Nanobody edits against a bacterial FAS1-like dehydratase domain-containing protein

The target is a bacterial FAS1-like dehydratase domain-containing protein: MAKKLLVYDELEVGRKFKPATYTLTKETIGKYAEAVEDRNPLYLDEAQAKNSAFKGLISHPTTAAIYSLASIMTEGEMPPGGIHAKQFFEFHTPARPGDALTTTATVVDKYIKREKKYVVFETTTVNQKGEKIVTGKMTAIIPQ

The starting nanobody, numbered sequentially along its chain: EVQLVESGGGLVQAGGSLRLSCVASGIELSDFYLAWYRQPPGNERDWVATIVDDNIFYADSVKGRFTVSRDNAKNTLYLQMNSLEPEDTATYYCWDRDNDIWGQGTLVTVSS

In silico complex, binder last:
Amino acid sequence: MAKKLLVYDELEVGRKFKPATYTLTKETIGKYAEAVEDRNPLYLDEAQAKNSAFKGLISHPTTAAIYSLASIMTEGEMPPGGIHAKQFFEFHTPARPGDALTTTATVVDKYIKREKKYVVFETTTVNQKGEKIVTGKMTAIIPQ
Amino acid sequence: EVQLVESGGGLVQAGGSLRLSCVASGIELSDFYLAWYRQPPGNERDWVATIVDDNIFYADSVKGRFTVSRDNAKNTLYLQMNSLEPEDTATYYCWDRDNDIWGQGTLVTVSS
């Protein structure tokens, strides 16, 4: 992928980003849980997780901060001075080891406030079966 | 009118092959998410395979035997089914997730 920067004037409302797929593994689930210091057995202990209401290991919910941006990041990086100003997530079905998580993103709003250029993205992540995993709304400041 | 129409189902002996087609009319098939599902008689609808952009995923029960492809010029999604088993007997549906449209289904019966 070419490494290009996101540009405010090119981010028209309604623009859809190419889908991006992130493969979730036991290793990535465990590493994320360890990194955020949440050692809940649901993320780390397959035997205990199988006896839970989830019937198996699940991904830590805030792993979505990693894979929910994937679609946007395949088409551009934050320019110098860019800020990830707000993030909202709505969680639906848990993500599990072996899932292929596909995220799409759409520009849903853009505005200038106090001379800062804001862009709002809506994201949707589904697994390989089309089940909705997480929806998100991300507000970024894109100075360029 | 917008619709998806599956075809190519029928009766086949175990070990045989069939190719299913799903033709969209009134809309272009989604570039994002298309899937095949099947509903065995008296059972719930089961996931078979998904094509997302350039990536294809299969249920374990069909991996290696079934192949998904698409032909954008014909607005058609295909399911090539090889080495069919009696357990593959079902009504097969295509699904365009982004448009939330299902086809009416095509029946596949695999005899022993």

All structures and binding changes here are computed predictions, not measurements.

Step 1 tries W95→F and R97→K in the binder's CDR3; binding drops, per model. In the starting design, the first reference, W95 rests on target G130, while R97 lies against target V126 and G130 and hydrogen bonds to the G130 backbone. Both edits keep the chemical class but shrink the side chain, so lost reach may matter. The variant has no reliable placement on the target, and neither edit is kept.

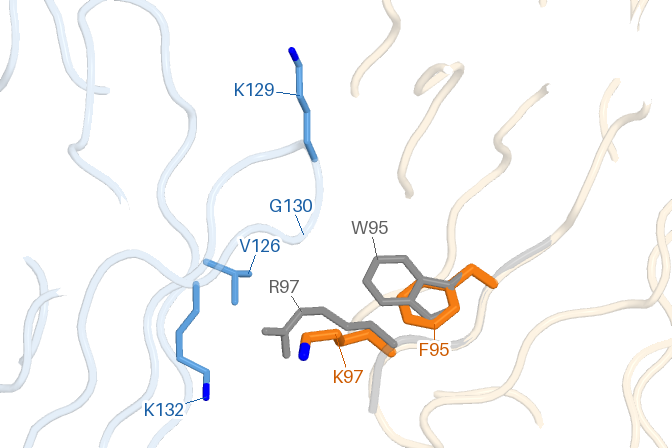
W95→F and R97→K laid onto the reference pose, with old side chains gray, new ones orange, and target V126, K129, G130 and K132 blue. Dashes in these pictures mark polar contacts in a single prediction; a bond that most other predictions lack is treated as absent in the text.

Step 2 is the D53→S, W95→F variant. Predicted verdict: an impaired binder. Serine cannot keep the salt bridge from CDR2 residue D53 to target K18, and phenylalanine offers target G130 a smaller ring. The new pose is too uncertain to show which change matters, and the reference stands.

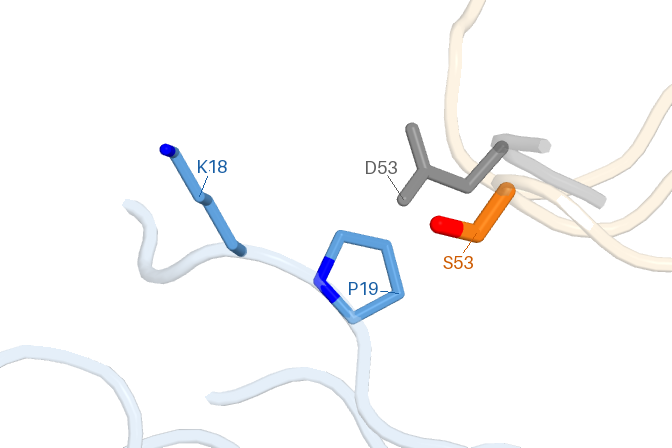
D53→S beside target K18 and P19.

Step 3 introduces F32→W and N55→L into the reference, producing a predicted loss in binding. F32 in CDR1 sits against target P19, T102 and T104, whereas N55 in CDR2 only grazes target T21. Tryptophan might crowd the first patch, or leucine might suit the loop poorly, but no dependable pose emerges to say. Both edits are dropped.

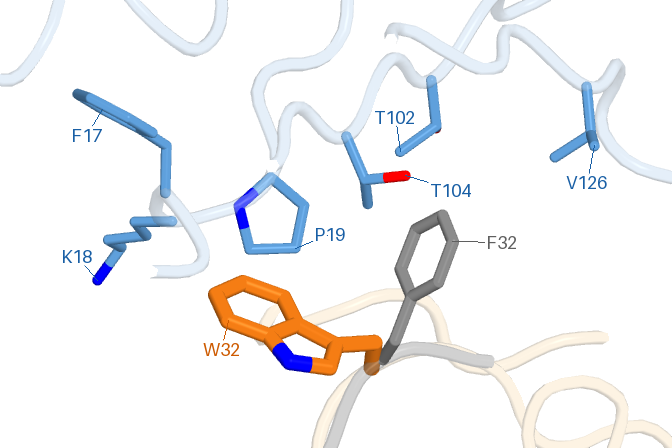
F32→W laid onto the reference pose, near target P19, T102, T104 and V126.

For F32→Y with R97→Y, step 4, the model expects binding to hold. The pose shifts. Binder Y32 keeps only target P19, while Y97 covers target T102, T104 and V126 and gives up arginine's hydrogen bond to G130. Binder Y33 moves from target V126 and G130 to T102, which binder V52 leaves, and binder T50 gains packing against target Q128. The gains and losses appear to cancel, and the reference is unchanged.

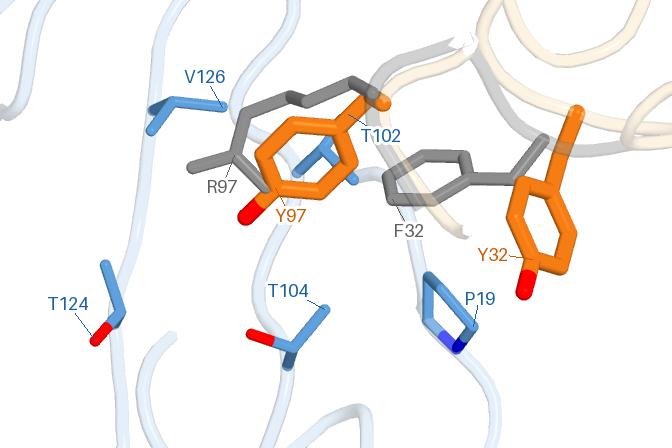
F32→Y and R97→Y with the old binder laid onto the new pose, near target P19, T102, T104 and V126.

Step 5 tries D53→E and R97→Q; modelled binding drops. Glutamate keeps the charge that pairs with target K18 but carries it one carbon farther out. Glutamine is neutral and shorter than the arginine that reaches target V126 and G130. Either could disturb the fit, though the new contacts cannot be assigned with confidence. Neither edit is kept.

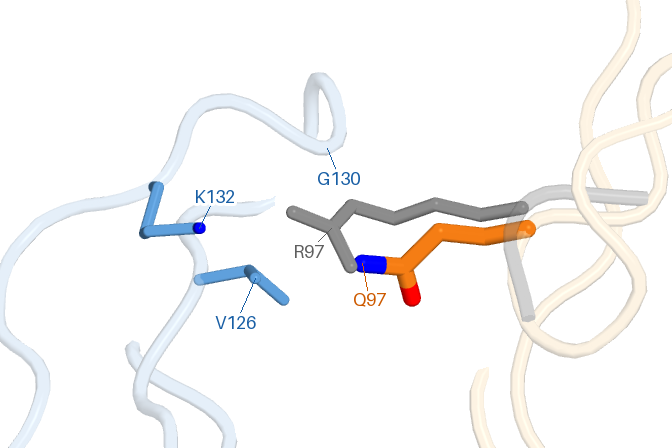
R97→Q laid onto the reference pose, near target V126, G130 and K132.

Step 6 is the F32→S, N55→D variant, and the predicted verdict is a weaker binder. Serine removes the ring that covers target P19, T102 and T104, and aspartate adds a charge near target T21. Leaving that patch uncovered is a plausible cost, but the edits come together and the pose is unresolved. The reference stays.

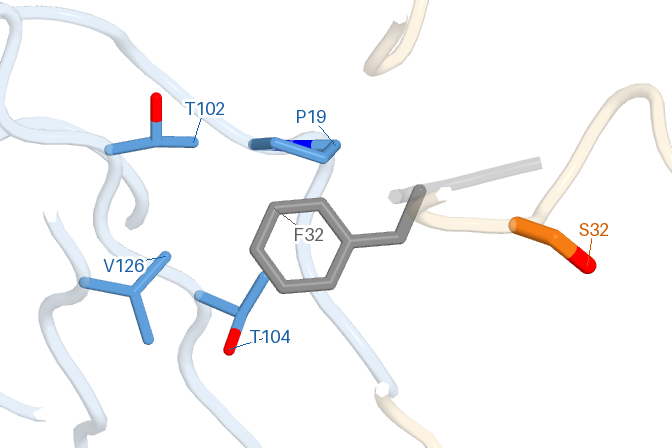
F32→S laid onto the reference pose, facing target P19, T102, T104 and V126.

Introduced in step 7, Y33→W and F57→G produce a loss in computed binding. Y33 in CDR1 lies on target V126 and G130 and hydrogen bonds to the backbone of Q128, K129 and G130. F57 in CDR2 leans on target A100 and Q128. Tryptophan adds bulk without tyrosine's hydroxyl, and glycine removes a side chain altogether, so both sites may suffer. The variant finds no convincing pose and is set aside.

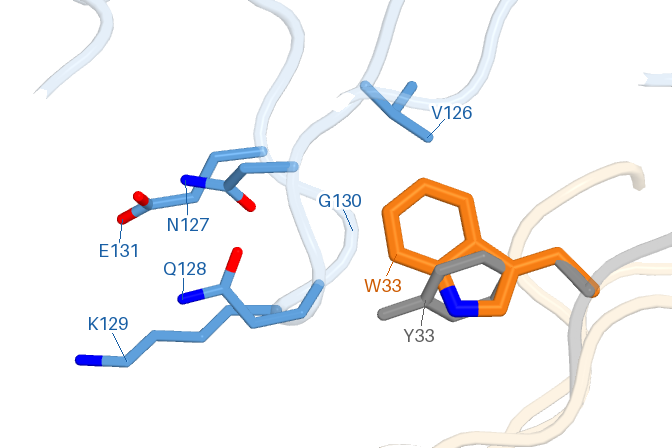
Y33→W laid onto the reference pose, along target V126 through E131.

For Y33→L with D53→L, step 8, the model expects binding to rise sharply. Binder L33 loses tyrosine's hydrogen bonds and only brushes target V126, N127, Q128 and G130. Binder L53 exchanges the salt bridge with target K18 for packing against P19, and binder F32 gains target V126.

The contacts alone do not explain so large a gain. One possibility is that the old polar groups barely repay the cost of shedding water, while leucine against proline buries nonpolar surface cheaply. Neither edit can be credited alone, and both enter the new reference.

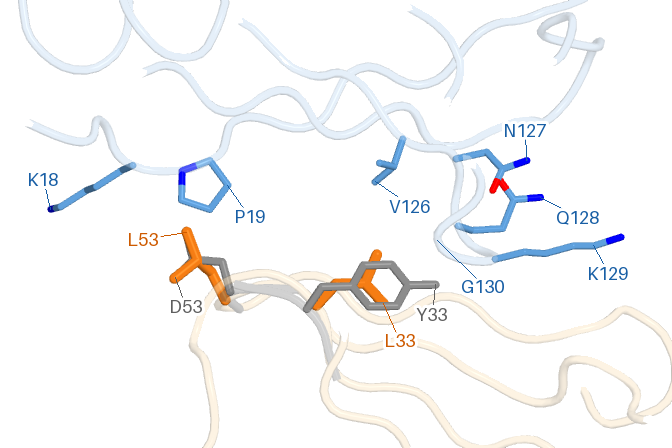
Y33→L and D53→L with target K18, P19 and V126 through G130.

Step 9 tries F57→W and R97→E; binding holds steady, per model. Binder F57 now touches target T21, A100 and Q128, and tryptophan keeps the first two. Binder E97 loses the hydrogen bond to target G130 and most of arginine's packing. Meanwhile, binder F32 trades target T102 and V126 for K16, and binder V52 gains target T21. These new contacts may offset the losses. The edits are not carried forward.

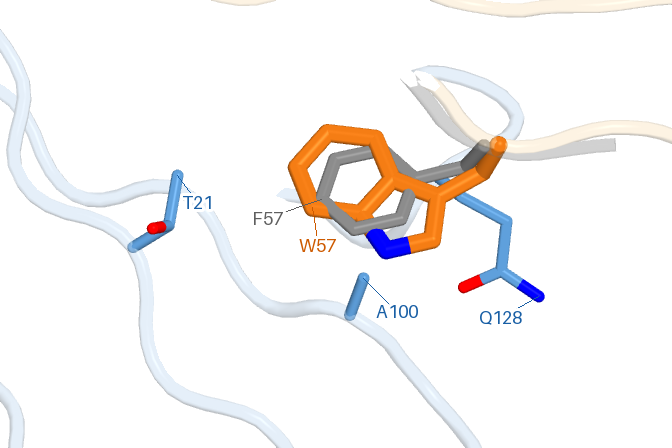
F57→W beside target T21, A100 and Q128.

Step 10 is the F57→T, W95→L variant. Predicted verdict: a severely impaired binder. Two aromatic rings go at once, one from target T21, A100 and Q128, the other from target G130, and no trustworthy pose remains. Glycine exposes its backbone to a flat ring such as tryptophan's, which branched leucine may replace poorly, though the effect of each edit is unknown. Both are discarded.

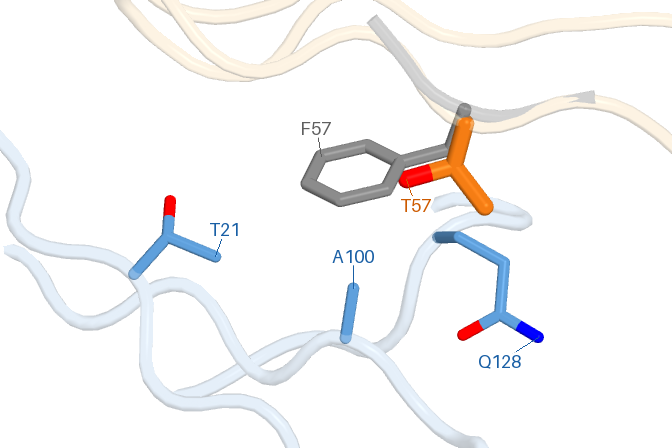
F57→T laid onto the reference pose, near target T21, A100 and Q128.

Step 11 introduces V52→W and L53→T into CDR2, producing a predicted loss in binding. In the reference, both residues touch target P19, and V52 also meets target T102. Tryptophan keeps only T102, threonine makes no lasting contact, and binder F32 loses target T102 and V126. The bigger side chain brings no extra packing, and the thinner coverage may account for the decline. The reference stands.

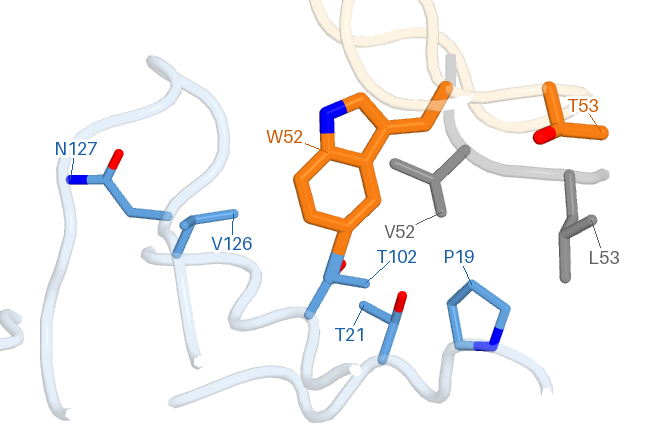
V52→W and L53→T near target P19, T21, T102 and V126.

For F57→Y alone, step 12, the model expects binding to hold. Tyrosine stays against target A100 and Q128 but no longer reaches T21. This suggests that the position tolerates a hydroxyl and that its T21 contact is dispensable. The edit is not adopted at this step.

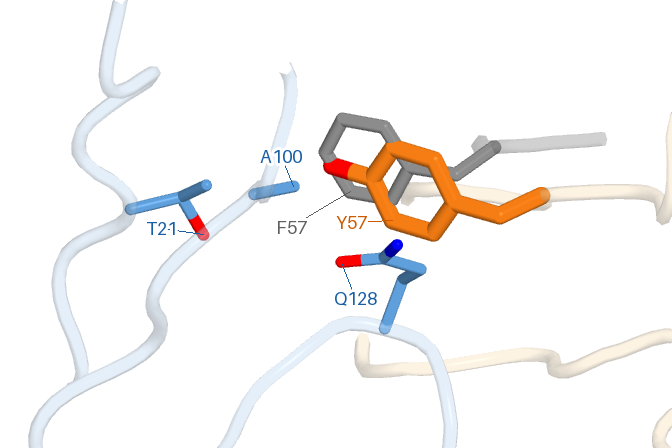
F57→Y beside target T21, A100 and Q128.

Step 13 tries R97→H; binding drops, per model. Histidine still touches target G130 but loses the backbone hydrogen bond and the packing against target V126, probably because it is shorter. Tyrosine and glutamate also lose that bond in steps 4 and 9 with no net predicted cost, but each comes with a second edit and new contacts. Here nothing appears to compensate, and R97 stays.

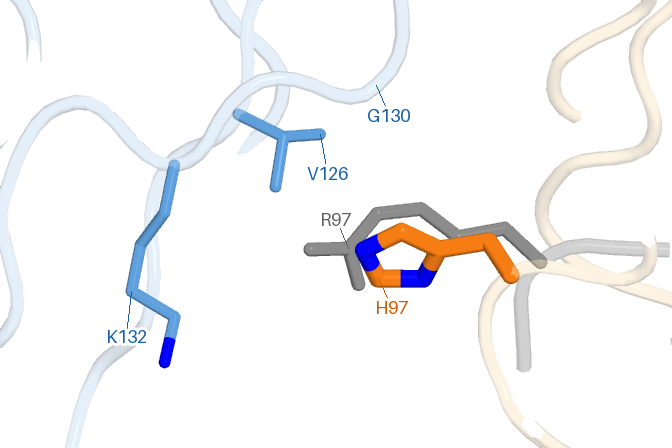
R97→H near target V126, G130 and K132.

Step 14 is the T50→L, F57→Y variant, and the predicted verdict is a much weaker binder. T50 in CDR2 nestles against target Q128 and hydrogen bonds to its backbone; the variant cannot be placed reliably. Since F57→Y alone is neutral, T50→L is the likely cause. Leucine lacks the hydroxyl and may be too bulky so close to the target loop. The pair is dropped.

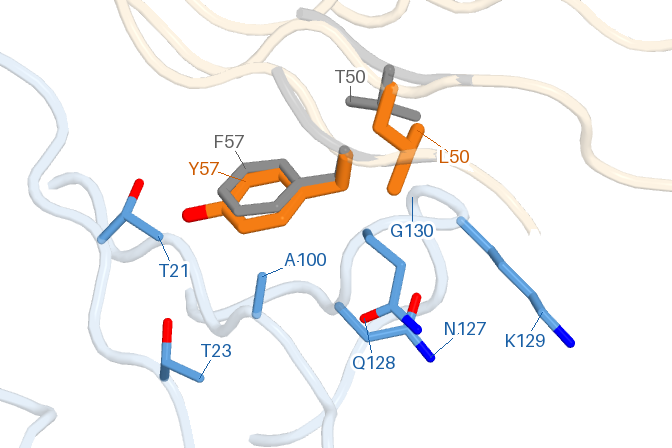
T50→L and F57→Y laid onto the reference pose, near target T21, A100 and N127 through G130.

Introduced in step 15, L53→G and F57→L produce no net change in predicted binding. Binder G53 scarcely reaches target P19, and binder L57 keeps target A100 and Q128 while losing T21. Binder N55 gains a hydrogen bond to target T21, perhaps because glycine lets CDR2 adjust, and this may make up for the lost packing. In this setting, position 57 does not need a ring. The reference is unchanged.

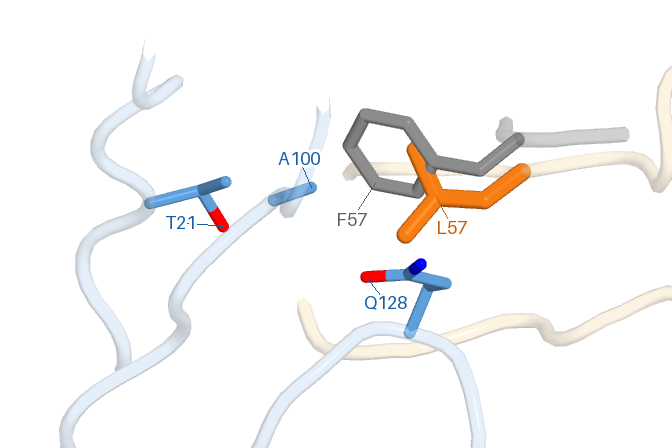
F57→L beside target T21, A100 and Q128.

For F57→Y with D98→F, step 16, the model expects binding to rise. Binder Y57 again rests on target A100 and Q128. In CDR3, D98 has no persistent contact, whereas F98 lies against target K16, whose long hydrocarbon stem can support a ring. Binder F32 loses target P19, and binder R97 loses target V126. With F57→Y neutral alone, the gain points to D98→F and its added nonpolar surface. Both edits enter the reference.

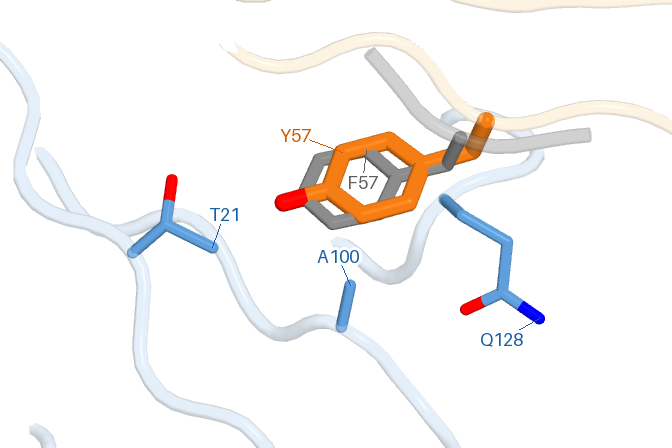
F57→Y with target T21, A100 and Q128.

Step 17 tries F32→E; binding rises, per model. Binder F32 covers target T102, T104 and V126, while E32 makes no stable contact. Its neighbours rearrange: binder F98 moves from target K16 to T102, binder L33 moves from target G130 to T102, and binder R97 regains target V126. Removing the ring plausibly frees this surface for F98, while glutamate is comfortable in water. That would fit step 6, where the variant carrying F32→S has no F98 to fill the space. The edit is kept.

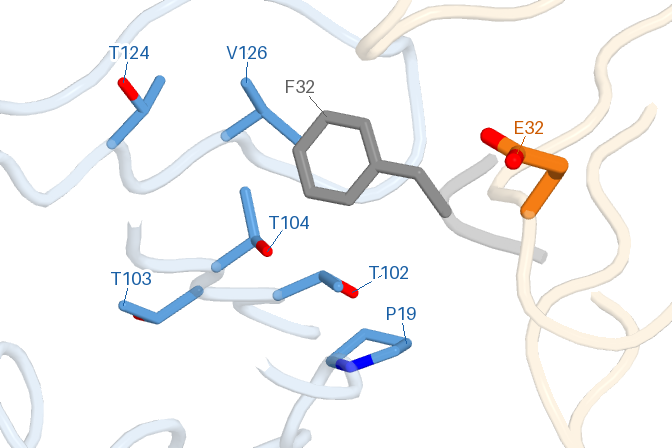
F32→E near target P19, T102, T104, T124 and V126.

The best design overall carries F32→E, Y33→L, D53→L, F57→Y and D98→F. Its interface is modelled with confidence, and it is predicted to bind far better than the start.

Its sequence: EVQLVESGGGLVQAGGSLRLSCVASGIELSDELLAWYRQPPGNERDWVATIVLDNIYYADSVKGRFTVSRDNAKNTLYLQMNSLEPEDTATYYCWDRFNDIWGQGTLVTVSS

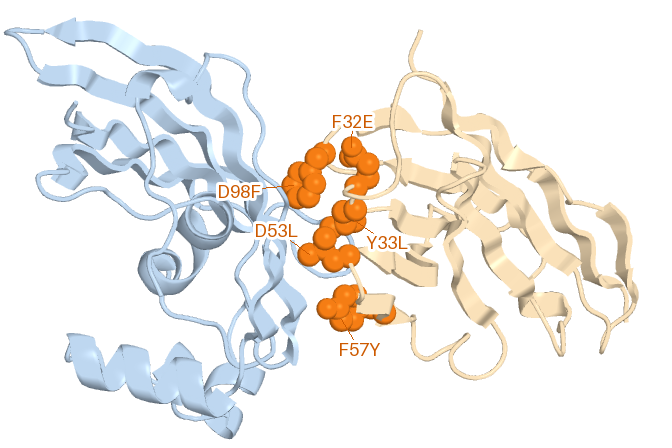
The whole final complex, with the target pale blue, the binder pale orange and the side chains that differ from the start as orange spheres.

The predictions favor a binder that grips the backbone of the target's Q128 to G130 loop. Binder framework residue W47 and CDR2 residue T50 hydrogen bond to target Q128, framework Y37 to target K129, and CDR3 R97 to target G130, against which binder W95 also rests. This argues for a small hydroxyl side chain at 50, a long hydrogen bond donor at 97 and probably a broad ring at 95, although W95 is only edited alongside other positions. R97 is preferred to histidine even though it ends up near the like charge of target K132.

Around that loop, the predictions favor nonpolar packing. Binder F98 covers the target's strand residues T102, T104, T124 and V126, with binder L33 alongside, and once that ring is present, position 32 does better as glutamate than as phenylalanine. The binder's aliphatic V52 and L53 cover target P19, while binder D31 leans on target K18. Position 57 needs enough side chain to meet target A100 and Q128, which phenylalanine, tyrosine, tryptophan and leucine all supply.

The changes to avoid, by these predictions, are leucine at binder position 50, shrinking 57 and 95 together, and giving up the contacts of 52, 53 or 97 with nothing gained elsewhere. The starting salt bridge from D53 and the hydrogen bonds from Y33 need not be preserved, since modelled binding is much stronger with leucine at both positions.